The target is a stress responsive protein from Clostridia. The site of interest lies on its helices, where small and hydrophobic side chains sit among a few charged ones.

Target sequence: MIRHIVMWSFPEQAEGADKKANMSKIREALLALRPIIPEILEMEIGEDIGIGRDTWDMVLITCFADAQALNVYQNHPAHKAVSAFVAKVRQNRACVDFTIPPRLGPSIR

The starting design is an 80-residue minibinder for which no pose on the target can be predicted with confidence.

Starting sequence: SNLSPEERERAEARSRRIAHRKIRIYRRKARELGPEVARKANMVIALIRQSMRERDFSQVSLLLVVLVGFVRMTAEAAAQ

The predicted pose of the binder on its target:
């Protein structure tokens, strides 16, 4: 399986809206992809709790069966539309894609 | 070839009206058709809106996609 994790930071204002409004729109748009793109096996969206100074603002945590499924997701038109909006309103982006061995941890315990 | 303020406002207003109408129709159809058809139709409709505008309203089109998808997911879950 492949875990796809993306983190963003946002400026206080972008595209005529404040940070909270932009983050809320992105959260709703990402969640709407779940029923659209069946290749998404898991999707978690977190918002920073606001305690640290060097923390970013939002995280997306997803899971895909393999690299082909991840590629279908990344090239999906609905995902591209969401990604294009995020690119207009974000300050920073970081992404890690890594393999997860099937059932190694939980099946041990 | 001069884009008057009126011409620009008319085009935006028309596009906005189309978006509101399709949202309303889609919500009704989703109630009648079922989740699979509604899911695909919503995604295609949202993409069309995004393509049509390619002005500062691509983000508006994204919000319409979000609203339609979210309403559909909620309606399906509530149909239990």
């Amino acid at each position: 399986m492949i875990r796809h994790i993306v983190m963003w930071s946002f400026p206080e204002q972008a595209e005529g809206a404040d940070k909270k409004a932009n983050m809320s729109k992105i959260r709703e748009a990402l969640l709407a992809l779940r029923p659209i793109i069946p290749e998404i096996l898991e999707m978690e969206i977190g918002e920073d709790i606001g305690i640290g100074r060097d923390t970013w603002d939002m995280v997306l945590i997803t899971c895909f069966a393999d690299a082909q499924a991840l590629n279908v997701y990344q090239n999906h038109p609905a995902h591209k539309a969401v990604s294009a909006f995020v690119a207009k309103v974000r300050q920073n982006r970081a992404c890690v894609d890594f393999t997860i061995p099937p059932r190694l941890g939980p099946s041990i315990r | 070839s001069n884009l008057s303020p009126e011409e620009r406002e008319r085009a935006e207003a028309r596009s906005r009206r189309i978006a509101h109408r399709k949202i309303r129709i889609y919500r009704r159809k989703a109630r009648e058709l079922g989740p699979e058809v509604a899911r695909k139709a919503n995604m295609v409709i949202a993409l069309i809106r995004q393509s049509m505008r390619e002005r500062d309203f691509s983000q508006v089109s994204l919000l319409l996609v979000v609203l339609v998808g979210f309403v559909r997911m909620t309606a399906e879950a509530a149909a239990q």

All structures and binding effects here come from computation, not from measurement. Each candidate makes two swaps in the best design so far and is compared with it. Swapped residues always belong to the binder, and lie in its third helix unless placed elsewhere.

The first candidate carries Q59E and L62K, and is flagged for a possible affinity loss. The swaps turn an amide into an acid and a hydrophobic side chain into a charged one. Neither version has a reliable pose, so contacts cannot explain the difference, and the starting design stays.

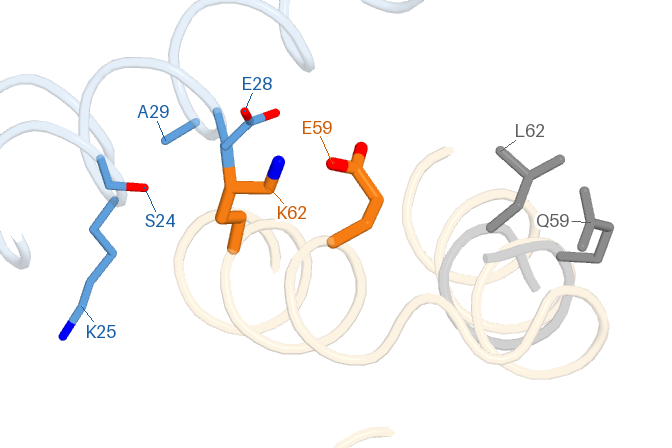
Q59E and L62K near target S24, K25, E28 and A29, with the old binder laid onto the new pose, old side chains in gray, new ones in orange and target residues in blue. Dashes in these pictures mark polar contacts in a single prediction; the text counts only contacts that most of the models share.

With F70R and T74A, predicted binding comes out far stronger. A defined pose appears, in which R70 forms a salt bridge with target E28, something phenylalanine cannot do. A74 makes no steady contact. The charge pair plausibly fixes the helix in place, although the swaps are not tested separately. Both are carried forward.

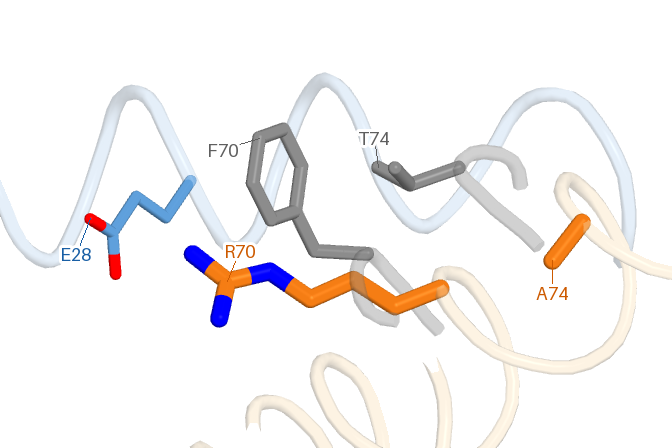
F70R and T74A, shown with target E28.

Predicted binding with S58E and V68A worsens sharply. S58 had been hydrogen bonding to target K88 and V68 resting against target I36, and now the pose is uncertain. Glutamate might seem a natural partner for lysine, but it is much longer than serine, while alanine offers I36 less surface. Either could matter, and both are dropped.

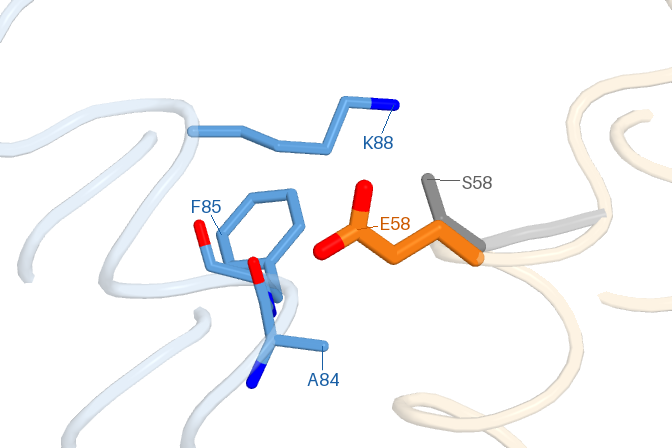
S58E near target A84, F85 and K88, with the candidate laid onto the earlier pose.

V66M and G69A are flagged for a possible large affinity loss. Before the swaps, V66 sits against target A29, and G69 grazes target A32, P35 and I36. Afterward, no dependable pose remains. Glycine lets a helix approach its partner closely, so even an added methyl group may crowd this spot, as may the longer methionine. Neither is kept.

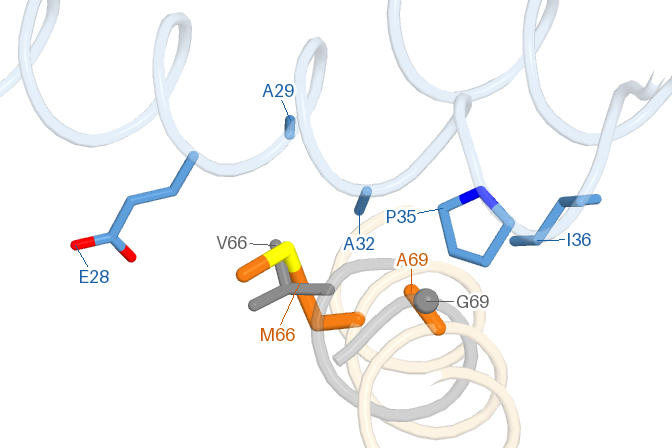
V66M and G69A with target E28, A29, A32, P35 and I36.

With L62A and M73D, computed binding comes out far weaker. L62 had nestled against target A29, V82 and F85, and M73 against target P35. Shortening the first and charging the second probably strips away hydrophobic contact at two separate points. The pose becomes unreliable, and the pair is discarded.

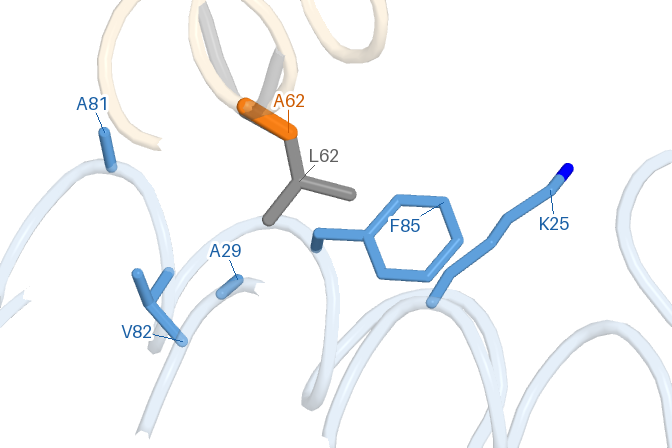
L62A near target K25, A29, A81, V82 and F85, with the candidate laid onto the earlier pose.

Predicted binding with S1N and M43E improves. Position 1 is in a loop at the start of the binder and position 43 is in its second helix. Neither touches the target steadily before or after, so the contacts leave this gain unexplained. Both swaps join the best design so far.

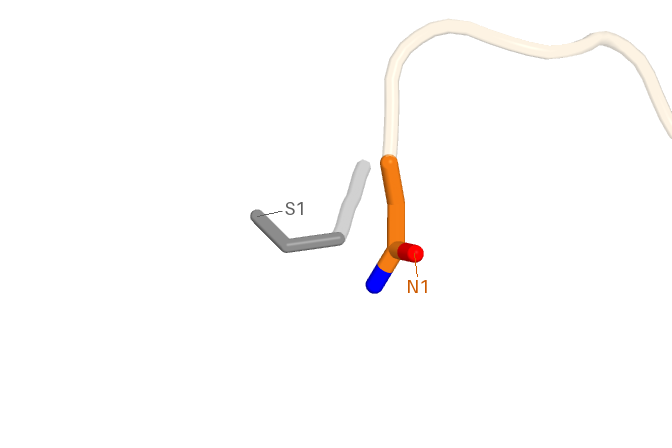
S1N, with no target residue close enough to draw.

The flag on L62A and R70Q is a possible large affinity loss. Alanine lacks the reach that brought L62 to target V82 and F85, and neutral glutamine cannot replace the salt bridge from R70 to target E28. The pose is no longer well defined, but with two contacts altered at once, their shares cannot be separated. Both swaps are set aside.

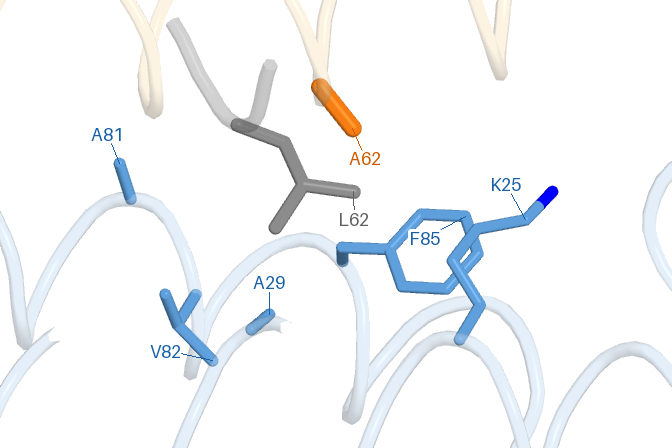
L62A with target K25, A29, A81, V82 and F85.

With L62K and M73I, modelled binding comes out much weaker. Lysine brings a charge to where leucine met target V82 and F85, which is likely costly on a nonpolar patch. Isoleucine is hydrophobic, but branches near the backbone and may not reach target P35 as methionine does. No convincing pose emerges, and neither is retained.

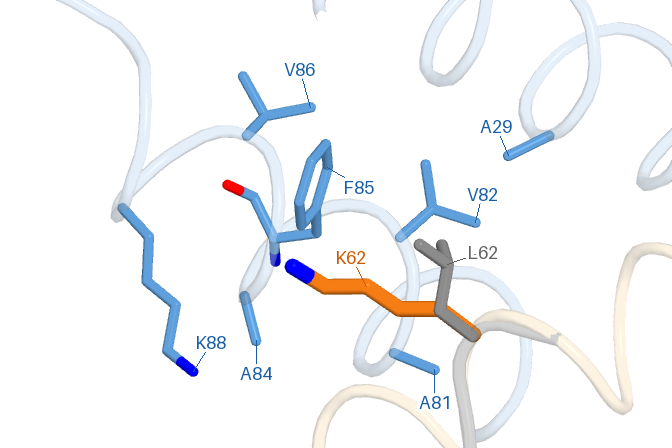
L62K near target A29, A81, V82, A84, F85, V86 and K88, with the candidate laid onto the earlier pose.

Predicted binding with V68A and E76Q holds about level. A68 only brushes target I36, where valine packed firmly, while Q76 settles against target P35, which glutamate hardly reached. Elsewhere, binder S58 packs against target K88, binder Q59 hydrogen bonds to target K25, and binder V65 meets target V82. These gains may offset the smaller side chain. Since V68A is tolerated here, suspicion for the earlier loss shifts toward S58E, though the surrounding sequence differs. The best design so far is unchanged.

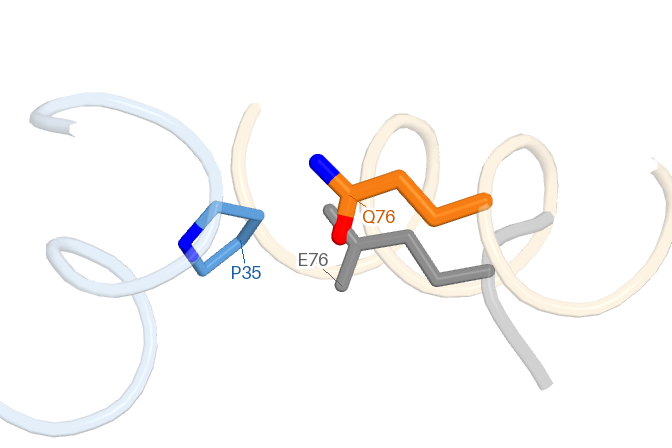
E76Q beside target P35.

L62Q and V65Q draw a flag for a possible large affinity loss. L62 had covered target V82 and F85, and V65 target A78. Glutamine's amide needs hydrogen bond partners that those side chains cannot supply, which may be why the pose becomes uncertain. The hydrophobic originals stay.

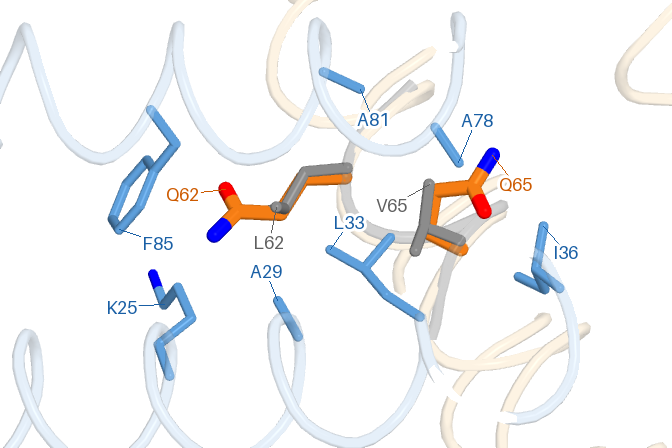
L62Q and V65Q near target K25, A29, L33, I36, A78, A81 and F85, with the candidate laid onto the earlier pose.

With V66L and R72T, predicted binding comes out about equal to that of the best design so far. L66 keeps valine's contact with target A29 and extends to target E28. T72 lies against target P35 just as arginine did, suggesting that this contact needs no positive charge. Position 66 evidently has some room, which makes G69A the likelier problem in the earlier pairing with V66M. Neither swap is adopted.

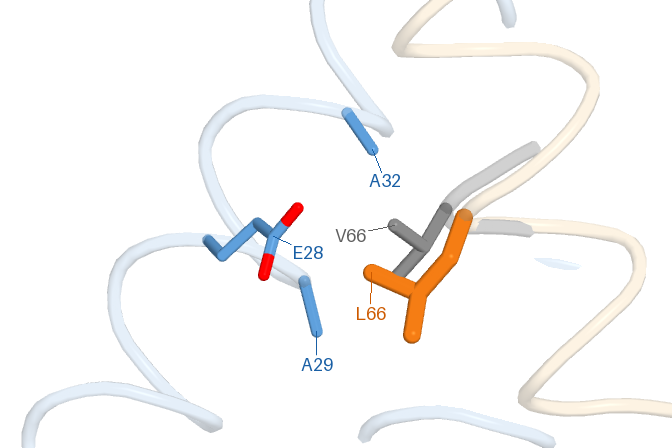
V66L with target E28, A29 and A32.

Computed binding with L47E and V68I improves. Position 47, in the binder's second helix, has no steady target contact as either residue. I68 packs against target I36 as valine did, and its extra carbon may make for a snugger fit. An indirect effect of L47E cannot be excluded, and both swaps are carried forward.

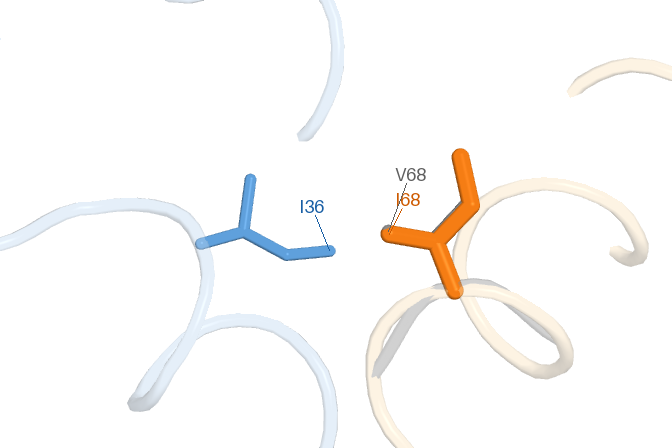
V68I beside target I36.

The flag on M73V and E76V is a possible large affinity loss. M73 spans target L31 and P35, whereas the shorter valine reaches only P35. V76 gives up glutamate's light touch on that proline. Binder L62 gains contact with target A29 and binder V65 with target V82, apparently without compensating. Reduced reach may explain the result, along with valine's modest tendency to form helices. The pair is dropped.

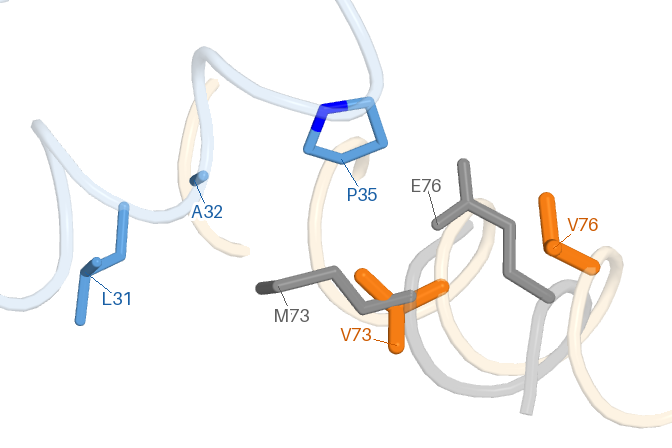
M73V and E76V with target L31, A32 and P35.

With V65I and G69D, predicted binding comes out far weaker. V65 had fitted against target A78, and G69 lay just within reach of target A32, P35 and I36. The new design has no trustworthy pose. Aspartate puts bulk and charge against a nonpolar surface, which fits the idea that position 69 is cramped, though the larger isoleucine could also contribute. Neither is kept.

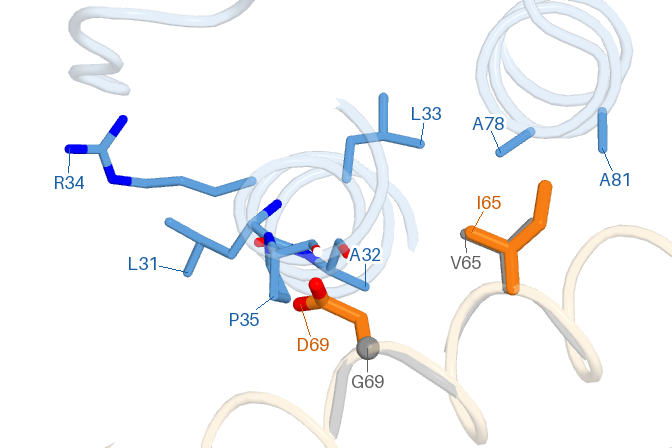
V65I and G69D near target L31, A32, L33, R34, P35, A78 and A81, with the candidate laid onto the earlier pose.

Modelled binding with R72Q and E76P worsens greatly. Q72 preserves arginine's packing against target P35, but P76 loses glutamate's faint contact there. Proline lacks the backbone hydrogen needed for helical hydrogen bonding, so a disturbed helix is a plausible cause. Both swaps are left behind.

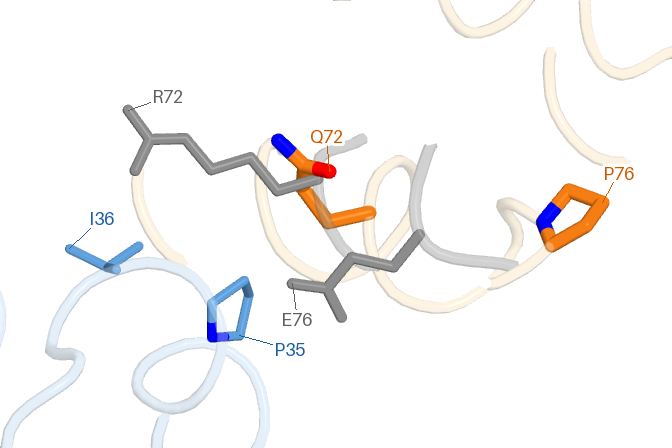
R72Q and E76P with target P35 and I36.

R72I and E76F are flagged for a possible affinity loss. I72 still rests on target P35, and F76 engages it more fully than glutamate did. Binder L62 adds target A29 and binder V65 adds target V82, but binder D56 comes close to target E15. Repulsion between those acids is possible, yet the contacts give no clear explanation. The best design so far stays.

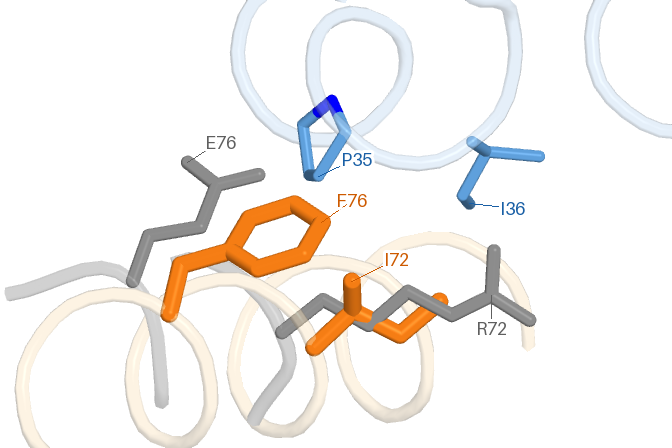
R72I and E76F with target P35 and I36.

With S58T and R72M, predicted binding comes out about the same. T58 trades serine's hydrogen bond to target K88 for packing against target A84, F85 and K88. M72 touches target I36 as well as P35, and binder L62 gains target A29. Binder D56 again approaches target E15, so that proximity need not bring a net loss. The added contacts yield no clear advantage, and the swaps are not adopted.

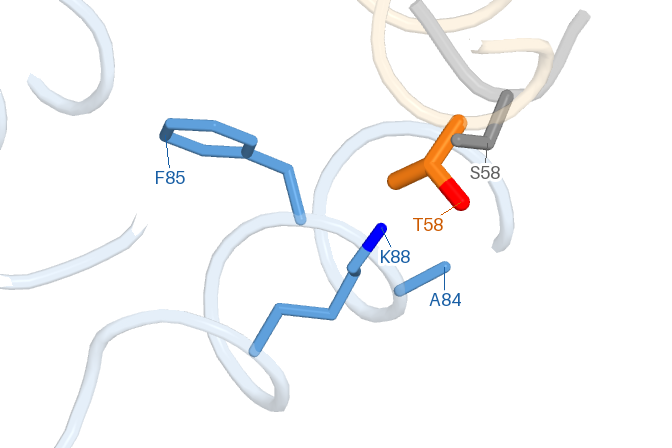
S58T with target A84, F85 and K88.

The best design overall carries S1N, M43E, L47E, V68I, F70R and T74A. It has a confidently modelled interface and is predicted to bind far better than the starting design.

Final sequence: NNLSPEERERAEARSRRIAHRKIRIYRRKARELGPEVARKANEVIAEIRQSMRERDFSQVSLLLVVLIGRVRMAAEAAAQ

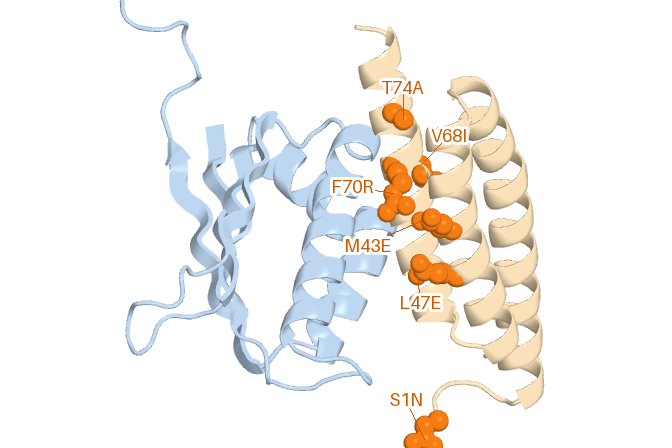
The final complex, with the target in pale blue, the binder in pale orange and side chains that differ from the start as orange spheres.

For this target, the predictions favor a single binder helix with a hydrophobic face and polar contacts alongside it. The face uses L62 against target V82 and F85, V65 against target A78, V66 against target E28 and A29, I68 against target I36, and the long, flexible M73 across target L31 and P35. Binder R70 supplies a positive charge for target E28, and a small hydroxyl side chain at binder position 58, serine or threonine, suits target K88. Binder position 72, against target P35, accepts varied side chains, and position 66 also accepts leucine.

Because the swaps come in pairs, the cautions are inferences. The predictions disfavor shrinking L62 or making it polar, replacing G69 with anything larger, putting a short or branched side chain at 73, and removing the charge at 70. They also argue against glutamate at 58, glutamine at 65, and proline or hydrophobic residues at 76, where glutamate and glutamine both serve.